# Replacements in a minibinder against dihydrofolate reductase

The starting design is a 71-residue, three-helix minibinder that rests mainly through its third helix on dihydrofolate reductase from Paucilactobacillus. All structures and binding effects are computed, and none has been tested experimentally.

Target: MIGFIWAEDLDGNIGSNGQLPWHLPADMARFKKLTTGHTIVMGKATYESMKRPLPKRRNIVLSSSLEERDGIEIVRNISELSKLLAGIDDDIYIIGGAGVFNSTVSMADHLFRTVIESRYNGDTKIPPIDYSNWRLIEQFDHAADEKNESGYRFETWQKLNVE

Starting design: MTGKEKVQKRLKEYQKIYDKEGVTSRELRKLSAAMVETYYENLDTFKKFPKLKARFLLLLTTALLMIDGKE

Predicted structure:
Amino acid sequence: MIGFIWAEDLDGNIGSNGQLPWHLPADMARFKKLTTGHTIVMGKATYESMKRPLPKRRNIVLSSSLEERDGIEIVRNISELSKLLAGIDDDIYIIGGAGVFNSTVSMADHLFRTVIESRYNGDTKIPPIDYSNWRLIEQFDHAADEKNESGYRFETWQKLNVE
Amino acid sequence: MTGKEKVQKRLKEYQKIYDKEGVTSRELRKLSAAMVETYYENLDTFKKFPKLKARFLLLLTTALLMIDGKE
């Protein structure tokens, strides 16, 4: 399984470095629950915002320029990424940013979307997804509470075999 | 010292803790708890200064993601 995992607001804005902040611990807990023990794929900018590999996951970074570092595997282009992922007998989560999502949209067979029920001023969006090619297989809606600033829903989509 | 300057100073201190080589999940849990407290104590400041809010929450979110699920 290769899945996209991301969060977006009601206008489709995804977080960028320091510009779309939301405090949503429930989404972070879901992200950890889904990805821990599995493989994650990210771009250079996403890795550099964390400055460390995420623990207990296989961390793959798509970058032509990032220097080798302990705890990550670097692939230099989409062809190398595709070959590496084809050899992985496990769940794979592509975690962003926008550039990596754009480069890998044809690879995904699952979408794990969090929709934050607010509108933030942002300028970065997930690549266009034609959801008519996907089936919603699971949805959970949640209201805002003491720990989560906004209402949110978790969605799981599966790619249709339309050929 | 203004509310903005106070939060900026605390953010620098929190960033230094996060950047420490060999930081543990226990230290990250303490850091994130302190940051959550600072966040809710300074809501008016964060409302006025969205770039500061974004920088603060980026660090808080990153620290939370780096915590191992077991203590």
């Amino acid at each position: 399984m290769i899945g996209f995992i991301w969060a977006e607001d009601l206008d489709g804005n995804i977080g960028s470095n320091g510009q779309l902040p939301w405090h949503l611990p429930a989404d972070m807990a879901r992200f950890k629950k889904l990805t821990t023990g599995h493989t994650i794929v990210m771009g250079k900018a996403t890795y550099e915002s964390m400055k460390r590999p995420l623990p207990k996951r296989r961390n793959i970074v798509l970058s032509s320029s990032l220097e080798e570092r302990d705890g990550i595997e670097i692939v230099r282009n989409i062809s190398e990424l595709s070959k590496l992922l084809a050899g992985i007998d496990d769940d794979i989560y592509i975690i962003g940013g926008a550039g990596v999502f754009n480069s890998t949209v044809s690879m995904a067979d699952h979408l794990f979307r969090t929709v934050i029920e607010s509108r933030y001023n942002g300028d970065t969006k997930i690549p266009p997804i034609d959801y008519s090619n996907w089936r919603l297989i699971e949805q959970f809606d949640h209201a805002a509470d003491e720990k989560n600033e906004s209402g949110y829903r978790f969605e799981t989509w599966q790619k249709l075999n339309v050929e | 010292m203004t509310g903005k300057e106070k939060v900026q100073k605390r953010l620098k201190e929190y960033q230094k803790i996060y950047d420490k080589e060999g930081v543990t999940s226990r230290e990250l849990r303490k850091l994130s708890a302190a940051m959550v407290e600072t966040y809710y104590e300074n809501l008016d400041t964060f409302k006025k200064f969205p770039k500061l809010k974004a920088r603060f929450l980026l660090l808080l979110t990153t620290a939370l993601l780096m915590i191992d699920g077991k203590e």

Binder helix 3 runs from the target loop at Gln19 to His23 toward a nonpolar patch formed by target Met28, Phe31, Met50 and Leu54. The binder's tail lies near target Lys32 and Lys56. Helix 1 meets target Met50 to Arg52, and helix 2 reaches target His23 and Glu149.

Each step modifies the parent sequence, the best design up to that point. Residues belong to the binder unless marked as the target's.

## Step 1: L58S+L60Y

Following L58S+L60Y, the binder is predicted to bind more weakly. In helix 3, Leu58 grazes target Gly18 and Leu60 rests against target His23. The variant cannot be placed reliably, so lost nonpolar surface or crowding by tyrosine are only possible causes. Neither replacement is kept.

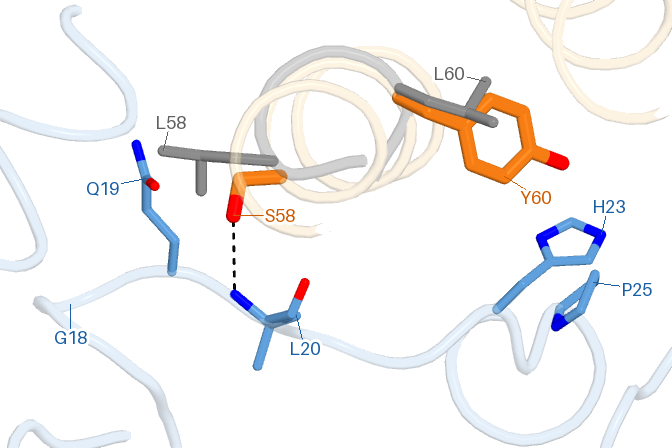
L58S+L60Y near target Gly18 and His23, with old side chains gray, new ones orange and target residues blue. Each close-up shows one of several predicted models, with close polar atoms joined by dashes; the text goes by what most predictions agree on, which may be fewer bonds.

## Step 2: K4E+S32Y

K4E+S32Y is expected to render the binder more potent at binding than the parent sequence. Position 4 in helix 1 makes no lasting target contact either way. In helix 2, Tyr32 brushes target His23 and Pro25, which Ser32 does not, while Leu58 and Leu64 gain packing against target Gln19 and Pro25, respectively. The benefit may therefore be partly indirect. Both replacements carry forward.

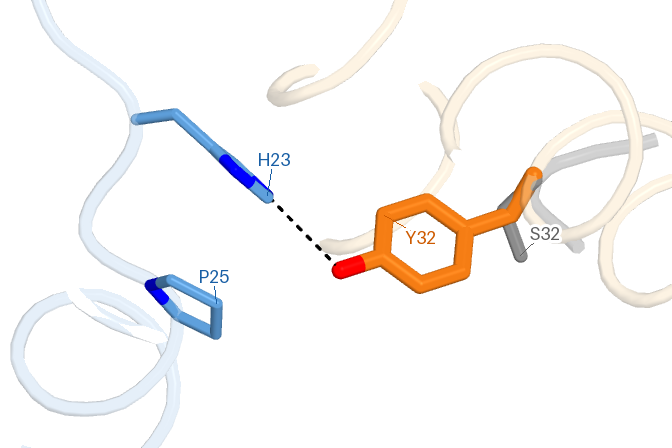
S32Y beside target His23 and Pro25.

## Step 3: T61R+T62K

Relative to the parent sequence, T61R+T62K makes a far poorer predicted binder. In helix 3, Thr61 contacts target Leu20 and Met28, and Thr62 contacts target Met50. No dependable binding mode emerges for the variant, perhaps because this nonpolar surface cannot accommodate two adjacent positive charges. The pair is dropped.

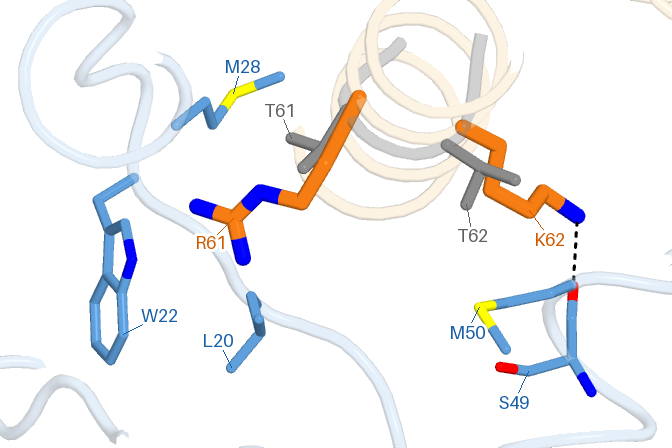
T61R+T62K among target Leu20, Met28 and Met50.

## Step 4: Y18W+D19Q

Against the parent sequence, Y18W+D19Q loses heavily on predicted affinity. In helix 1, Tyr18 hydrogen-bonds to the backbone of target Met50, and Asp19 forms a salt bridge with target Lys51. Tryptophan lacks the hydroxyl and glutamine the charge, so either loss could explain why the variant has no reliable placement. The parent sequence stands.

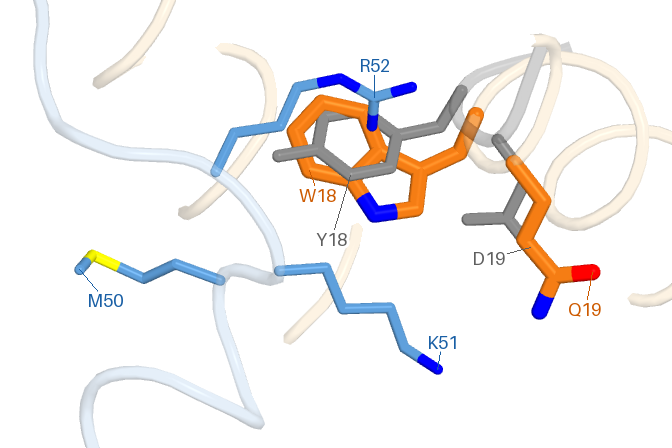
Y18W+D19Q beside target Met50, Lys51 and Arg52.

## Step 5: T62Y+G69D

Once T62Y+G69D is introduced, modeled binding becomes tighter. Tyr62 retains threonine's contact with target Met50 and adds packing and a hydrogen bond to target Ser49. In the tail, Asp69 forms a salt bridge with target Lys32, where glycine has no stable contact. Either gain may outweigh the lost hydrogen bond between the Lys20 backbone and target Arg52. Both replacements are kept.

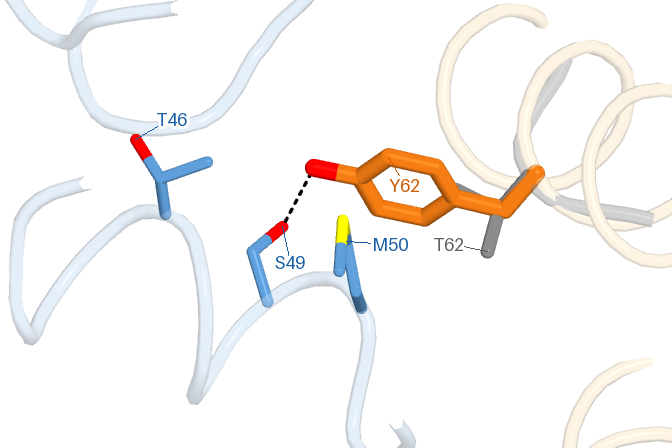
T62Y near target Thr46, Ser49 and Met50.

## Step 6: R55F+D68K

R55F+D68K is predicted to leave the binder much less able to bind. Arg55 in helix 3 lies against target Gln19, and Asp68 in the tail pairs with target Lys56. The variant's position is uncertain, but reversing that charge plausibly turns attraction into repulsion, and Phe55 may also contribute. Neither is retained.

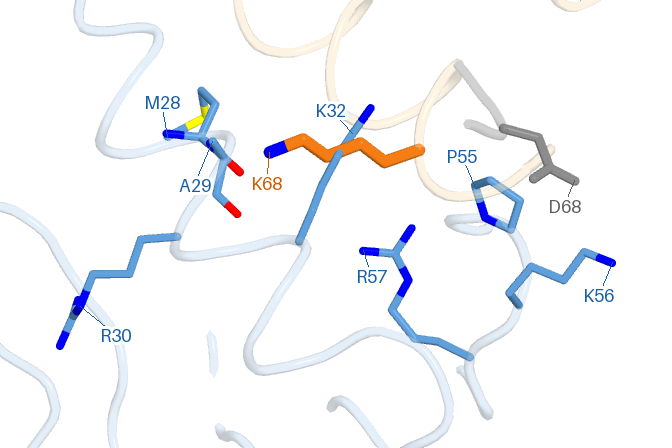
D68K, overlaid on the parent sequence's pose, near target Lys32, Lys56 and Arg57.

## Step 7: L65R+D68Q

Following L65R+D68Q, computed binding is far weaker. Leu65, late in helix 3, sits against target Met28, Phe31 and Lys32. Arginine would bring charge into this largely nonpolar site, while Gln68 cannot keep the salt bridge to target Lys56. Without a trustworthy model of the variant, both explanations remain inferences. The pair is set aside.

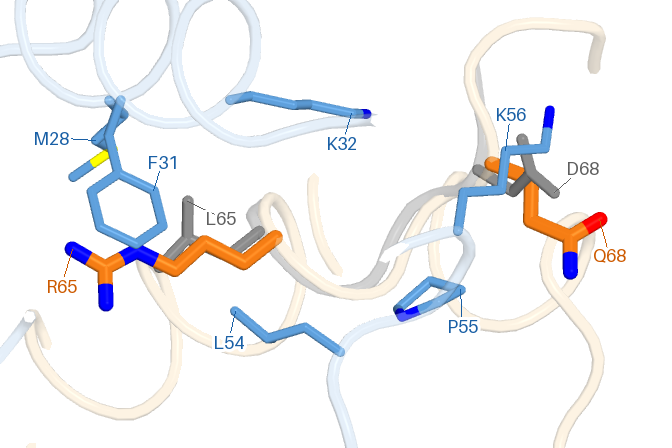
L65R+D68Q near target Met28, Phe31 and Lys56.

## Step 8: Y18L+K53W

Y18L+K53W is expected to render the binder far less potent at binding. Leu18 lacks the hydroxyl that Tyr18 offers the backbone of target Met50. In helix 3, tryptophan adds bulk where Lys53 only skims target Leu20 and Pro21. Either could matter, as no convincing complex is obtained. The parent sequence is unchanged.

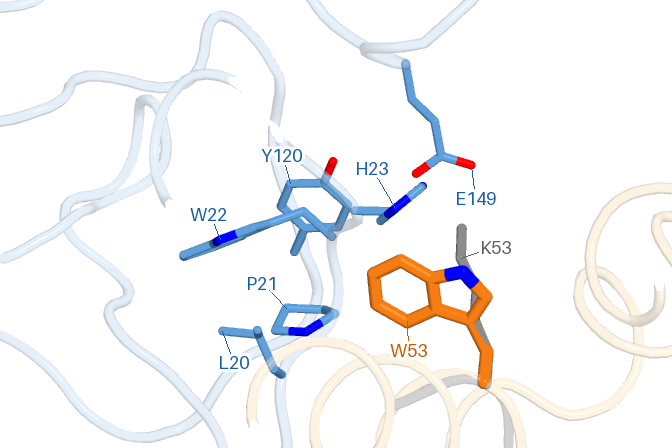
K53W, superimposed on the parent sequence's pose, near target Leu20, Pro21 and Glu149.

## Step 9: K51F+L65F

Relative to the parent sequence, K51F+L65F makes a poorer predicted binder. In helix 3, Phe51 loses lysine's faint contact with target Gln19. Phe65 still meets target Met28 and Phe31, exchanges target Lys32 for Leu54, and bonds through its backbone to target Arg57. Leu64 leaves target Pro25, but these mixed changes do not clearly explain the result. Neither replacement is kept.

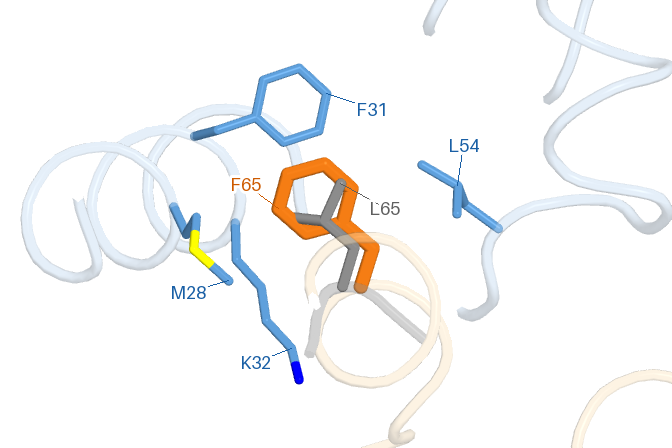
L65F among target Met28, Phe31, Lys32 and Leu54.

## Step 10: L64F

Against the parent sequence, L64F wins on predicted affinity. Leu64 in helix 3 touches target Pro25 and Met28, whereas Phe64 covers target Met28, Ala29 and Lys32 and keeps its backbone hydrogen bond to that lysine. The broad ring probably fits this target helix better. Tyr32, Tyr39 and Tyr40 also gain contacts. Phe64 joins the parent sequence.

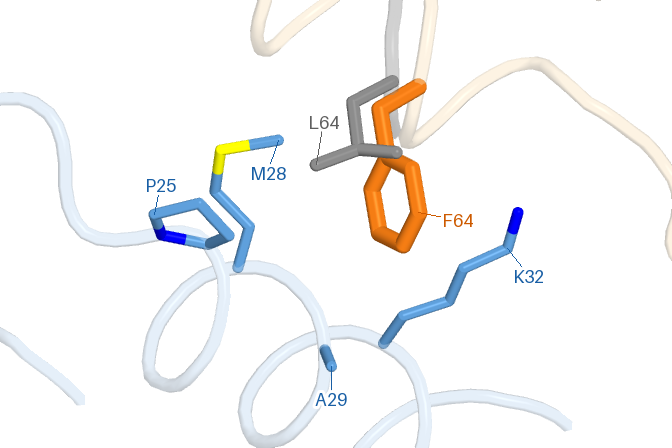
L64F beside target Pro25, Met28, Ala29 and Lys32.

## Step 11: Y39R+L58Y

Once Y39R+L58Y is introduced, modeled binding becomes weaker. In helix 2, Arg39 trades tyrosine's hydrogen bond to target Glu149 for a salt bridge and gives up packing against target His23. Tyr58 keeps leucine's contacts with target Gly18 to Leu20 and adds hydrogen bonds to target Ser49. These polar gains may not repay the cost of shedding water, or contacts lost at Tyr32 and Tyr40. The pair is dropped.

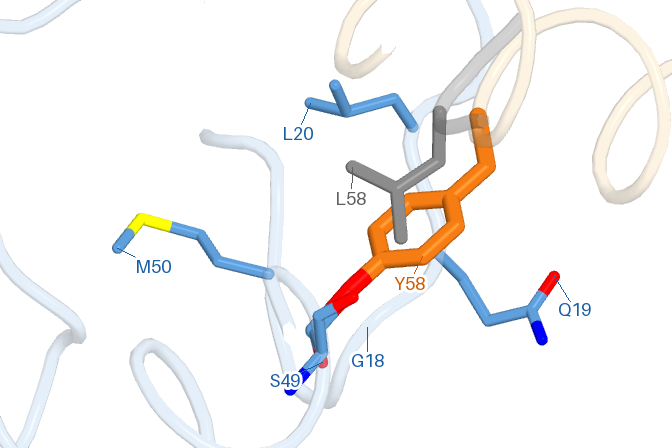
L58Y near target Gly18, Gln19, Leu20 and Ser49.

## Step 12: A54Q+L65F

A54Q+L65F is predicted to leave the binder about as able to bind as before. In helix 3, Gln54 hydrogen-bonds to the backbone of target Gln19, replacing alanine's backbone bond to target Leu20. Phe65 keeps target Phe31 and contacts target Met28 instead of Lys32. The exchanges may offset each other, and the parent sequence stands.

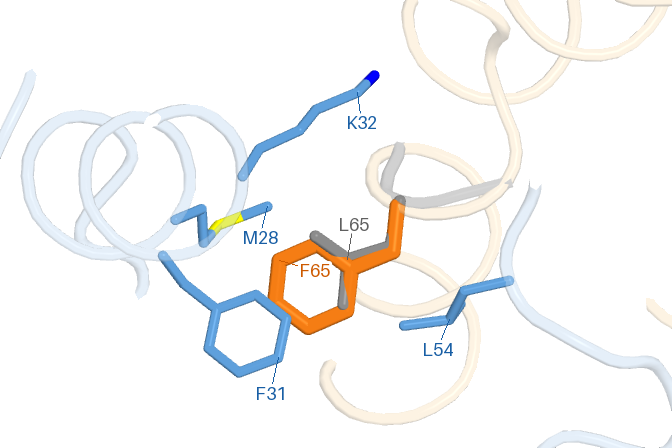
L65F beside target Met28, Phe31 and Lys32.

## Step 13: L58P+F64W

Following L58P+F64W, computed binding is weaker. Pro58 loses leucine's contacts with target Gly18 to Leu20 and, lacking a backbone amide hydrogen, may distort helix 3. Trp64 retains target Met28 and Lys32 but not Ala29. The two effects cannot be separated, and neither replacement is kept.

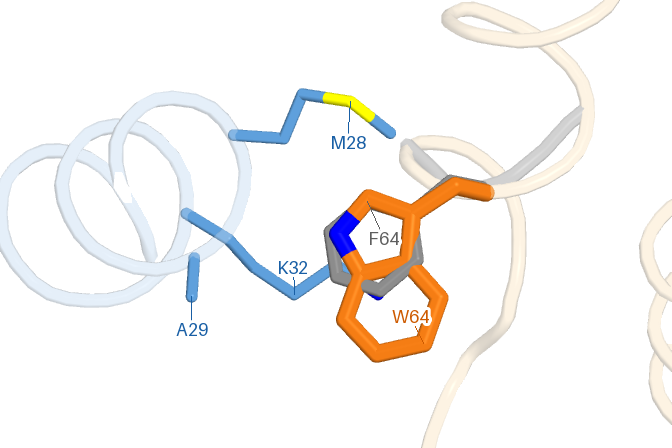
F64W beside target Met28, Ala29 and Lys32.

## Step 14: F64Y

F64Y is expected to leave binding potency about equal to that of the parent sequence. Tyrosine reproduces phenylalanine's contacts with target Met28, Ala29 and Lys32, suggesting that the ring does the work and the hydroxyl adds little. Phe64 stays.

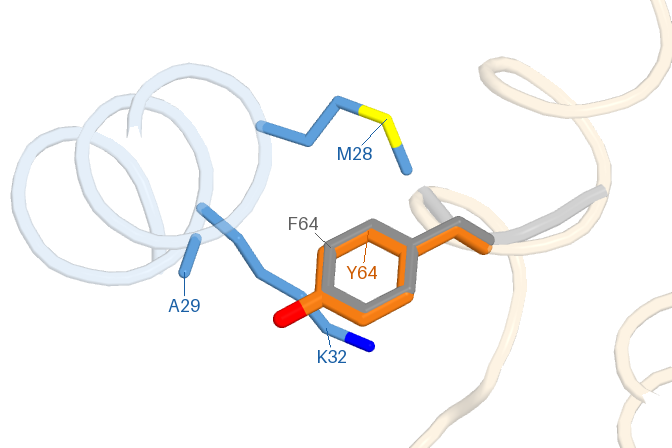
F64Y beside target Met28, Ala29 and Lys32.

## Step 15: Y40K+F64Y

Relative to the parent sequence, Y40K+F64Y makes a roughly equivalent predicted binder. Lys40 in helix 2 loses tyrosine's hydrogen bonds to target His23 and the target Lys147 backbone, while Tyr64 again preserves the ring's contacts. Because F64Y alone changes little, the Tyr40 bonds appear dispensable. Neither replacement is adopted.

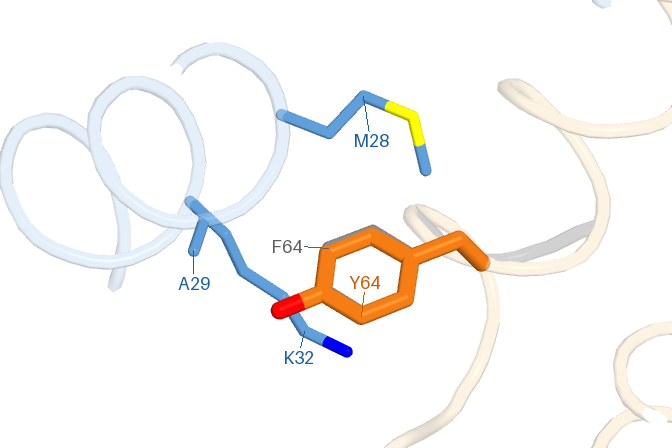
F64Y, from Y40K+F64Y, near target Met28, Ala29 and Lys32.

## Step 16: T61R+K70D

Against the parent sequence, T61R+K70D wins on computed affinity. Arg61 keeps threonine's contact with target Met28 but loses target Leu20. Lys70 has no stable partner, whereas Asp70 forms a salt bridge with target Lys56. A more acidic tail plausibly helps, though neither replacement is tested alone. Arg61 is evidently tolerated here, so the loss in step 3 may reflect Lys62 or the different surrounding sequence. Both carry forward.

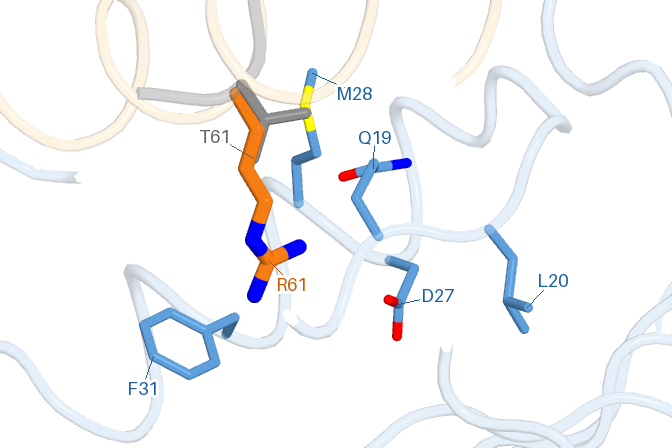
T61R near target Leu20, Asp27 and Met28.

## Step 17: Y39L+L57A

Once Y39L+L57A is introduced, modeled binding is neither clearly tighter nor weaker. Leu39 keeps target His23 but loses the hydrogen bond to target Glu149. In helix 3, Leu57 spans target Gln19 and Pro21 to His23, whereas Ala57 touches target Leu20. Renewed contacts between Ala54 and target Gln19 and Leu20 may compensate. The parent sequence is retained.

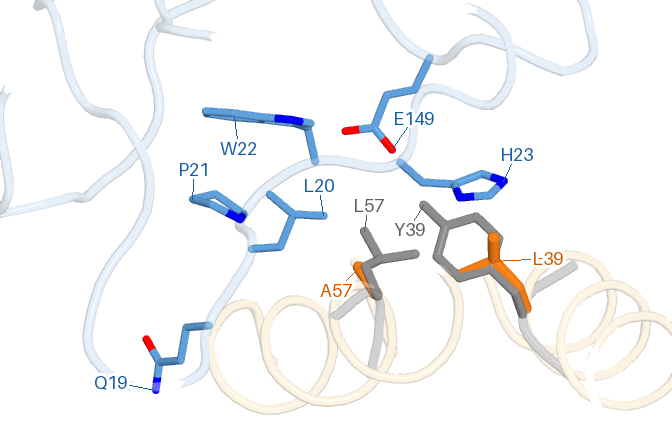
Y39L+L57A near target Gln19 to His23 and Glu149.

## The final design and what the target favors

The best design is that of step 16, carrying K4E+S32Y+T61R+T62Y+L64F+G69D+K70D. It is predicted to bind far better than the starting design, and its interface is modeled with confidence.

Final design: MTGEEKVQKRLKEYQKIYDKEGVTSRELRKLYAAMVETYYENLDTFKKFPKLKARFLLLLRYAFLMIDDDE

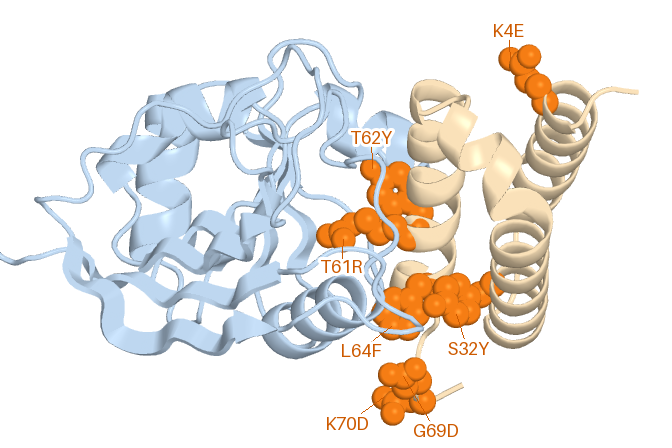
The final complex, with the target pale blue, the binder pale orange and side chains that differ from the start as orange spheres.

The predictions favor an interface carried by helix 3 and an acidic tail. The clearest preference is for phenylalanine or tyrosine at position 64, against target Met28, Ala29 and Lys32. Paired replacements suggest tyrosine at 62 for target Ser49 and Met50, leucine at 58, a nonpolar residue at 65 for target Phe31, and aspartates at 68 to 70 facing target Lys32 and Lys56. In helix 1, they support keeping Tyr18 and Asp19 beside target Met50 and Lys51.

Positions 39, 40 and 57 appear more permissive, and 61 can accept arginine. The predictions disfavor variants with positive charge at 62, 65 or 68, with Tyr18 replaced, or with serine, tyrosine or proline at 58, although each of these is seen only alongside a second replacement.